A nanobody against uroporphyrinogen-III C-methyltransferase

The starting design was a nanobody modelled against a patch of helices, strands and loops on uroporphyrinogen-III C-methyltransferase from Vibrionaceae. All structures and effects on binding described here were computed by a predictive model, not measured.

Target sequence: MKASNPSYGQVYLVGAGTGDASLLTIKAFRLLNRVDVVLYDHLVSEEVLDVIPRKTLKICVGKHYGKCSQTQAEINEMMKGYAITGLTVCRLKAGDPFVFGRGGEEAAYLTQQGINYEVVPGVTAALGCCAYAGIPVTHRQVSRGVTLVTGRNCNDASEPNWSALAAIDHTLIFYMGLHKAEAIADNLIAHGLAPDTPCAIVSNGTRENQSKIVTTLAGLYETCKTQKPPLPAIIVVGDVVSLSQSLEWFESTAEPCLERTIH

Starting nanobody, numbered sequentially rather than by an antibody scheme: EVQLVESGGGVVQPGGSLRLSCAASGFTFSESGMSWVRQAPGKGPEWVSYINRKGNVKRYADSVKGRFTISRDNSKNTLYLQMNSLRPEDTALYYCAKPIPYTTDRRLDLSSQGTLVTVSS

Computed backbone of the complex, before any changes:
């Protein structure tokens, strides 16, 4: 049973999805119109921020040009600081709060502080970006599962279990992996995946400036080096990527990234 | 224009050895992984081996594992395939290939002539 102070405001850990505001859950949309304060990740789209009432206090948390990055501890203290004054707080996180977003750490902190919270799911990048890129993450006779992996090395220097990832016969989706594209490709190939395994890089998924580059594991490094796909991006590995051109339905209104960067 | 020129093929007896070479130009060889592909008479292309740009990750088809060794010399823009313990089923036209951006038809670029290896008594 959580101990809570009735004078404290409630915190909502809310998923903002990948960019398209129409992908907000109804629950997220309603909360964004009711809370006193929104603390939002730098990666939350302008389109999503525009659904928040103009009178609502909105604070970007994360890296700011010319300032030190806010630490997770500083973000936690901001949630506490507003909540203990009786304000209702929305901690608005890109994607889904519990998928590579540190939402579990934030929830644990709020529990420790006796602050009531609720988690509101959001469309995580693997689901939103792949849907808009025409890539079914699972498909009959092609892939029966999907594995979400971070490319980010936090304070744990251990590497992913590359042998298990190569052997599981799943669609693999790497978050924050673009800077590690060569290591991802080299390790997966070394541990058993075919060098011609299809890969996609989906940048700015679900947004007007979405781009998709299809390549192979063997071509992944050269593709990233020459075409410089913009961030945020995910890397999708698996035979399901081969379906993407025939299953395209979303039309980006921006110029393709390749045309702007290559000429 | 990407150009790949294979050489070193010939006729050998079963159990023999050959070393194939692939001279590359028209792209930055040292930034690209490379593959060997072979095509036996009347059959489709078969992937044989892969090497990454640094040369420290190598893969082989099960049919050649333990007998073939892929290598590269980035200073000479050259890819190699050392083929030992050759068998009649290794008879094929051998191509080197550079990965190309994928479209809807996932194929290696086989614009080169290849080099013929014939293994027979």
């Amino acid at each position: 049973m959580k101990a809570s102070n009735p004078s404290y405001g409630q915190v909502y850990l809310v998923g903002a999805g990948t960019g398209d505001a129409s992908l907000l859950t109804i629950k997220a949309f309603r909360l964004l119109n009711r809370v006193d304060v929104v603390l939002y990740d730098h990666l939350v789209s302008e389109e999503v921020l525009d659904v928040i009432p103009r009178k609502t206090l909105k604070i970007c948390v994360g890296k700011h040009y010319g300032k030190c990055s806010q630490t997770q501890a500083e973000i936690n203290e901001m949630m506490k600081g507003y909540a203990i004054t009786g304000l209702t707080v929305c901690r608005l996180k890109a994607g889904d709060p519990f998928v590579f977003g540190r939402g579990g750490e934030e929830a644990a902190y709020l529990t420790q502080q006796g602050i009531n919270y609720e988690v509101v799911p959001g469309v995580t990048a693997a689901l939103g970006c792949c849907a808009y890129a025409g890539i079914p993450v699972t498909h009959r006779q092609v892939s029966r599962g999907v594995t979400l992996v971070t490319g980010r090395n936090c304070n744990d220097a251990s590497e992913p279990n590359w042998s298990a990832l190569a052997a599981i016969d799943h669609t693999l989706i790497f978050y924050m992996g673009l800077h590690k594209a060569e290591a991802i490709a080299d390790n997966l190939i070394a541990h058993g995946l075919a060098p011609d395994t299809p890969c996609a890089i989906v940048s700015n998924g679900t947004r007007e400036n979405q781009s998709k580059i299809v390549t192979t594991l063997a071509g992944l490094y050269e593709t990233c080096k020459t075409q410089k796909p913009p961030l945020p991006a995910i890397i999708v590995v698996g035979d399901v990527v081969s379906l993407s051109q025939s299953l395209e339905w979303f039309e980006s209104t921006a110029e393709p990234c390749l045309e702007r960067t290559i000429h | 224009e990407v150009q790949l020129v294979e050489s070193g093929g010939g006729v050998v007896q079963p159990g023999g050895s050959l070393r194939l070479s692939c001279a590359a130009s028209g792209f930055t060889f040292s930034e690209s992984g490379m593959s060997w592909v072979r095509q036996a008479p009347g059959k489709g292309p078969e992937w044989v081996s892969y090497i990454n740009r640094k040369g420290n990750v190598k893969r082989y088809a099960d049919s050649v594992k333990g007998r073939f060794t892929i290598s590269r010399d980035n200073s000479k823009n050259t890819l190699y395939l050392q083929m030992n313990s050759l068998r009649p089923e290794d008879t094929a036209l051998y191509y080197c290939a550079k990965p190309i951006p994928y479209t809807t038809d996932r194929r290696l670029d086989l614009s080169s002539q290849g080099t013929l290896v014939t293994v027979s008594s």

The nanobody's Trp47, Tyr50, Val57 and Pro99 covered a largely nonpolar surface formed by target Ile189, Ala190, Pro195 and Ala218. Around it, binder Asn52 hydrogen-bonded to target Asp186, while binder Glu31, Arg53, Lys98 and Arg106 formed salt bridges with target Lys225, Glu182, Glu222 and Asp239, respectively. Each variant was made from, and compared with, the best design up to that point, called the template.

The first mutation was arginine 53 to phenylalanine. The arginine had paired with target Glu182 and rested against Tyr221. The change was predicted to be severely damaging, and the nanobody could not be placed reliably. An aromatic ring probably could not compensate for the missing salt bridge.

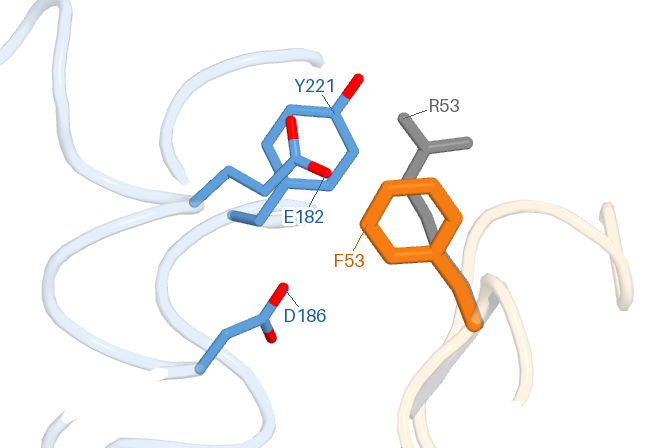
Arginine 53 (gray) to phenylalanine (orange), with target Glu182, Asp186 and Tyr221 (blue). These views use one predicted model apiece and draw its polar contacts as dashes; the description keeps to bonds found in a majority of the models.

Arginine 53 to lysine retained a positive charge at the position facing target Glu182. This too was predicted to be highly damaging, with no dependable binding mode. Charge alone was apparently insufficient, suggesting a need for arginine's reach or its flat guanidinium group.

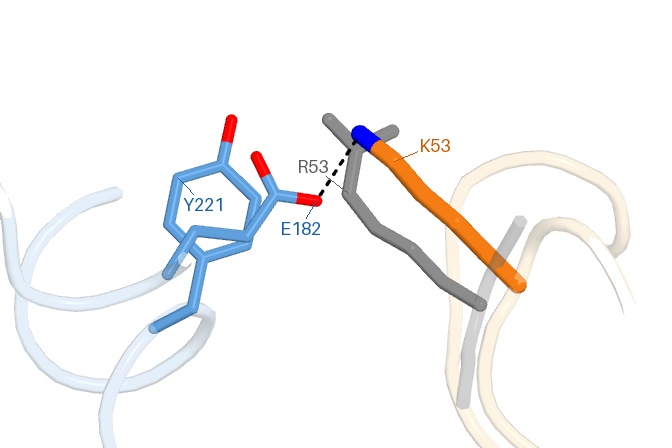
Arginine 53 to lysine, with target Glu182 and Tyr221.

Tyrosine 102 to glutamate altered a residue that lay against target Val214 and Ser242 and shared a backbone hydrogen bond with the valine. The mutation was predicted to be tolerated, but brought no gain and was not kept. The nanobody shifted, the glutamate only grazed target Val214 and Gln227, and binder Thr104 no longer packed against target Gln245. The original contacts here may have contributed little.

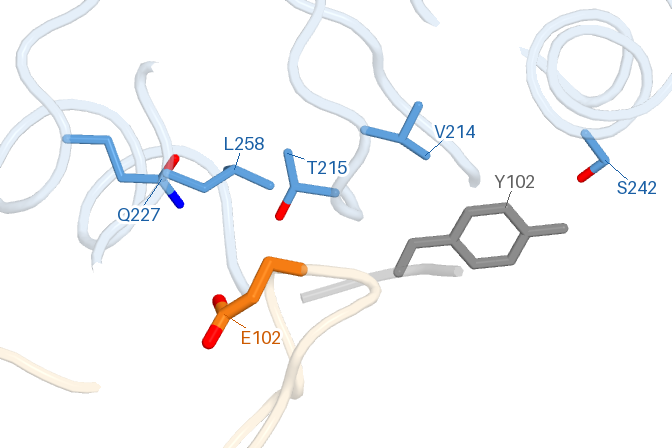
Tyrosine 102 to glutamate, with target Val214, Gln227 and Ser242.

Asparagine 52 to lysine exchanged the hydrogen-bonding partner of target Asp186 for a longer, positive side chain. The prediction was of severe damage, and the arrangement of the complex became uncertain. Although lysine complements aspartate in charge, it may have been too long for so close a contact.

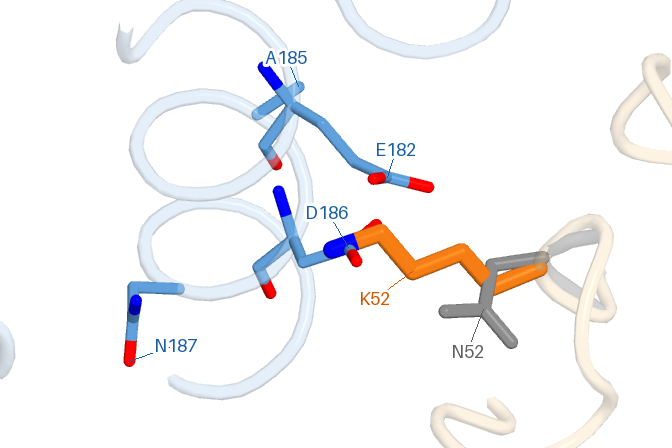
Asparagine 52 to lysine, overlaid on the template's pose, with target Glu182, Ala185, Asp186 and Asn187.

Arginine 53 to tyrosine put a hydroxyl-bearing ring at the position that met target Glu182 and Tyr221. It was predicted to be strongly damaging and gave no trustworthy pose. A neutral hydroxyl was presumably a poor substitute for an ion pair.

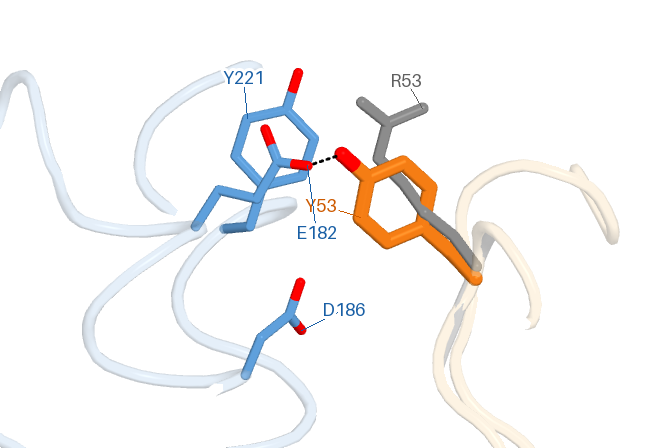
Arginine 53 to tyrosine, with target Glu182, Asp186 and Tyr221.

Asparagine 52 to isoleucine replaced the amide bonded to target Asp186 with a hydrocarbon of similar size. Heavy damage was predicted, with no clear placement of the nanobody. Isoleucine's side chain cannot donate a hydrogen bond and probably left the carboxylate unsatisfied.

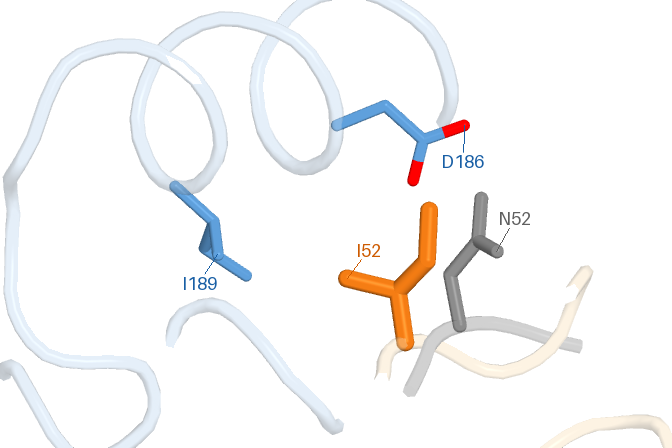
Asparagine 52 to isoleucine, with target Asp186 and Ile189.

Tyrosine 50 to phenylalanine removed the hydroxyl from a ring seated on target Ile189, Pro195 and Ala218. This was predicted to be tolerated, essentially neutral, and the template kept its tyrosine. Phenylalanine touched the same residues, implying that the ring mattered more than the hydroxyl.

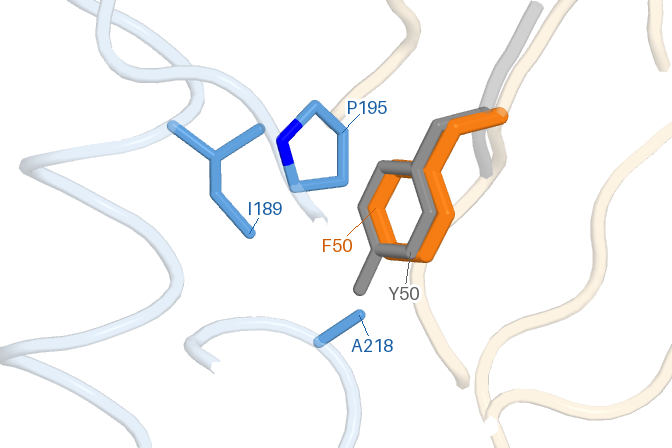
Tyrosine 50 to phenylalanine, with target Ile189, Pro195 and Ala218.

Valine 57 to serine placed a small polar group where valine had nestled against target Asp186, Ile189 and Ala190. The mutation was predicted to be very damaging, and no reliable complex emerged. Loss of nonpolar packing against the helix was a likely cause.

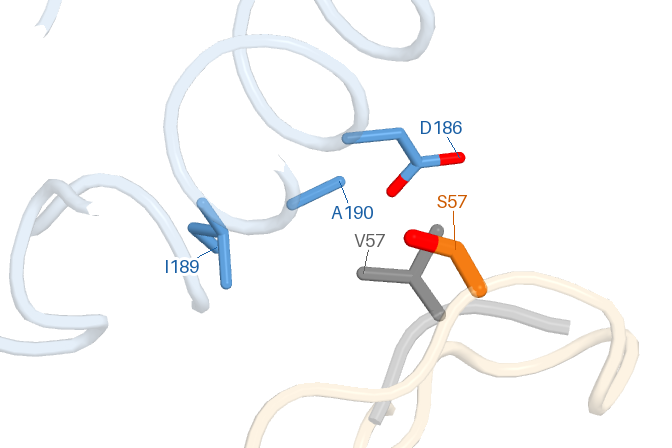
Valine 57 to serine, with target Asp186, Ile189 and Ala190.

Valine 57 to asparagine offered the same target residues a polar side chain closer to valine in size. Again the predicted effect was severely damaging and the pose unresolved, suggesting that volume could not replace hydrophobic character.

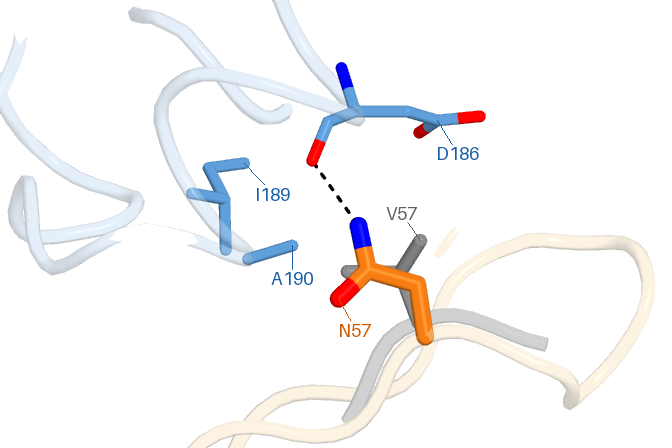
Valine 57 to asparagine, with target Asp186, Ile189 and Ala190.

Valine 57 to glutamine brought a longer amide to that stretch of helix. Predicted to be highly damaging, it also left the binding mode in doubt. Its flexible, polar-tipped chain probably could not reproduce valine's compact fit.

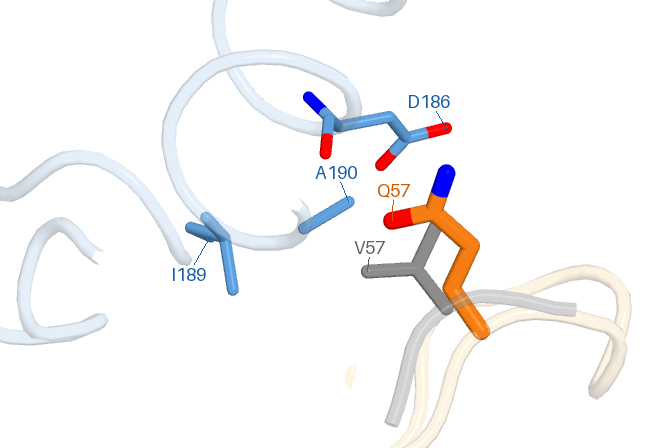
Valine 57 to glutamine, with target Asp186, Ile189 and Ala190.

Glycine 33 to serine added a side chain at a position with no consistent target contact. The mutation was predicted to be strongly advantageous, and this variant became the template. Ser33 hydrogen-bonded to the backbone of target Ala218. Elsewhere, binder Glu31 lost its salt bridge with target Lys225, and binder Arg59 its hydrogen bond to the backbone of target Gly192. The new bond, perhaps helped by a less flexible loop, seemed to outweigh these losses.

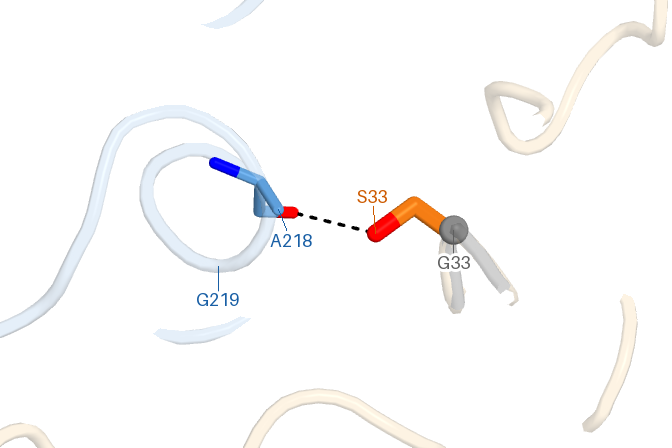
Glycine 33 to serine, with target Ala218 and Gly219.

On the Ser33 template, valine 57 to histidine introduced a ring at the contact with target Asp186, Ile189 and Ala190. It was predicted to be severely damaging. The nanobody moved, and the histidine touched only Asp186, probably being too bulky and polar for valine's seat.

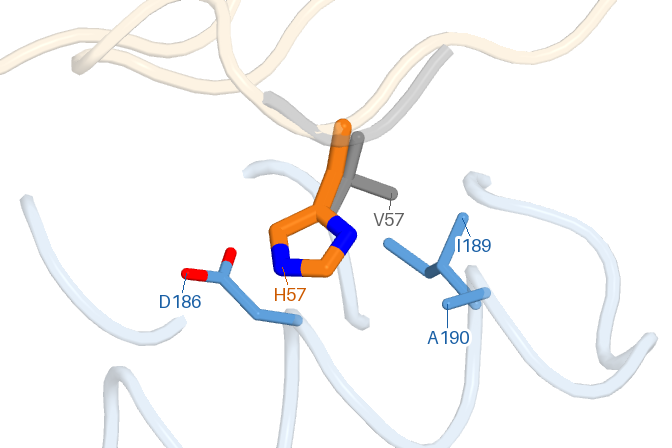
Valine 57 to histidine, with target Asp186, Ile189 and Ala190.

Proline 99 to methionine changed a residue that, in this template, lay against target Ala218 and Gly219. A damaging effect was predicted. Methionine kept only the Ala218 contact, and the loss of proline's rigidity may also have loosened the binder loop.

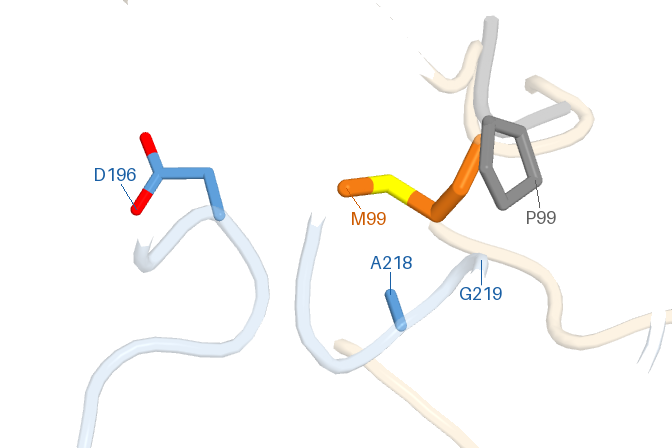
Proline 99 to methionine, with target Asp196, Ala218 and Gly219.

Leucine 108 to tyrosine enlarged a residue that had made no lasting contact with the target. Predicted to be advantageous, it joined Ser33 in the template. The tyrosine merely brushed target Asp196, but neighbouring binder Arg107 gained a hydrogen bond to that residue's backbone, and binder Glu31 regained its salt bridge with target Lys225. The benefit may therefore have been indirect, arising from the way the loop sat.

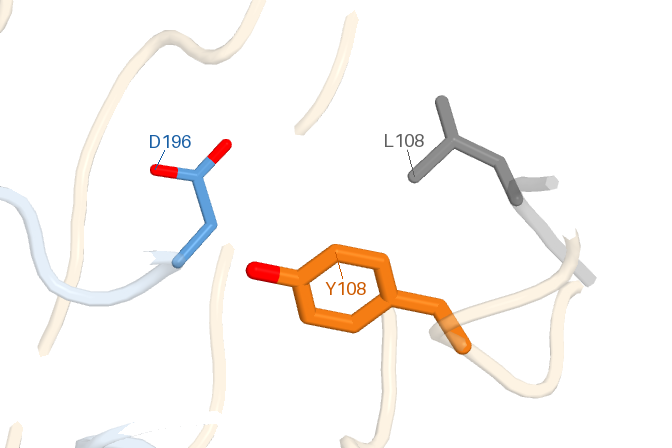
Leucine 108 to tyrosine, with the earlier binder overlaid on the variant's pose beside target Asp196.

Arginine 53 to tyrosine was repeated on the template carrying Ser33 and Tyr108, where arginine still engaged target Glu182 and Tyr221. It remained severely damaging in the prediction and yielded no credible pose. The gains elsewhere apparently had not made the arginine dispensable.

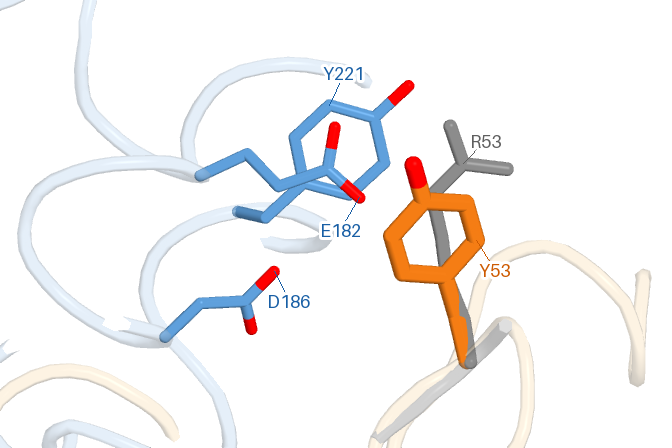
Arginine 53 to tyrosine, overlaid on the template's pose, with target Glu182, Asp186 and Tyr221.

Serine 32 to histidine replaced a residue that by now hydrogen-bonded to target Glu222. The substitution was predicted to be damaging. Histidine leaned on Glu222 without that bond, and binder Lys98 lost its salbridge-forming contact with the same glutamate. The larger ring probably crowded this polar cluster.

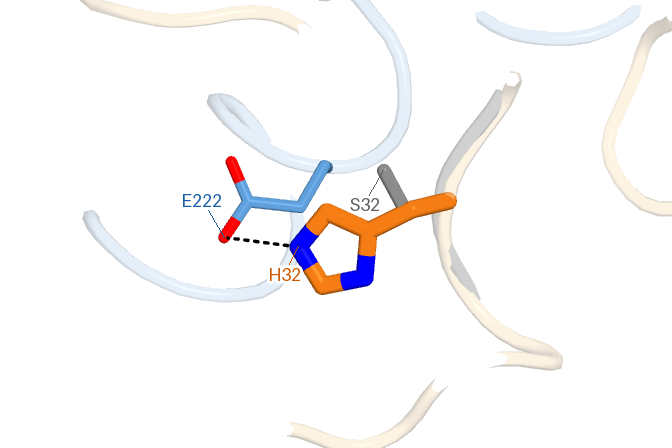
Serine 32 to histidine, with target Glu222.

Tyrosine 50 to tryptophan widened the ring lying on target Ile189, Pro195 and Ala218. The predicted effect was strongly damaging. Tryptophan traded Ala218 for Asp186, while binder Val57 lost its packing against target Asp186 and Ile189. The indole seemed to intrude on the valine's place.

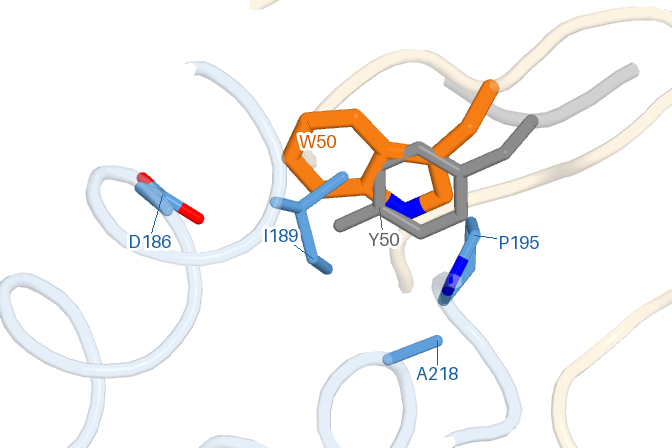
Tyrosine 50 to tryptophan, with target Asp186, Ile189, Pro195 and Ala218.

The best design overall combined glycine 33 to serine with leucine 108 to tyrosine. The pair was predicted to be strongly advantageous relative to the start, and the interface was modelled with confidence.

Final sequence: EVQLVESGGGVVQPGGSLRLSCAASGFTFSESSMSWVRQAPGKGPEWVSYINRKGNVKRYADSVKGRFTISRDNSKNTLYLQMNSLRPEDTALYYCAKPIPYTTDRRYDLSSQGTLVTVSS

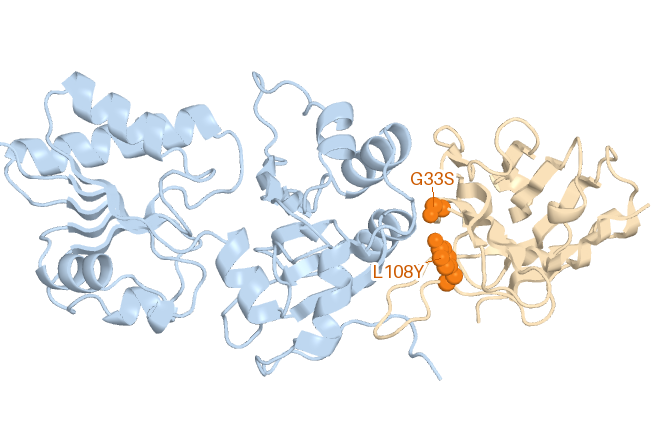
The final complex, with the target pale blue, the nanobody pale orange, and its Ser33 and Tyr108 side chains as orange spheres.

Taken together, the predictions favored a closely fitted nonpolar centre surrounded by specific polar contacts. In the binder, that meant tyrosine or phenylalanine at 50 and valine at 57 over target Ile189 and its neighbours, with proline at 99 against target Ala218 and Gly219. Around these, they favored arginine at 53 for target Glu182, asparagine at 52 for target Asp186, serine at 32 for target Glu222, and serine at 33 for the backbone of target Ala218. Tyrosine was preferred to leucine at 108, while position 102 accepted glutamate in place of tyrosine. They disfavored polar residues at 57, bulkier ones at 32, 50 and 99, and every replacement tried at 52 and 53, even when its charge complemented the target.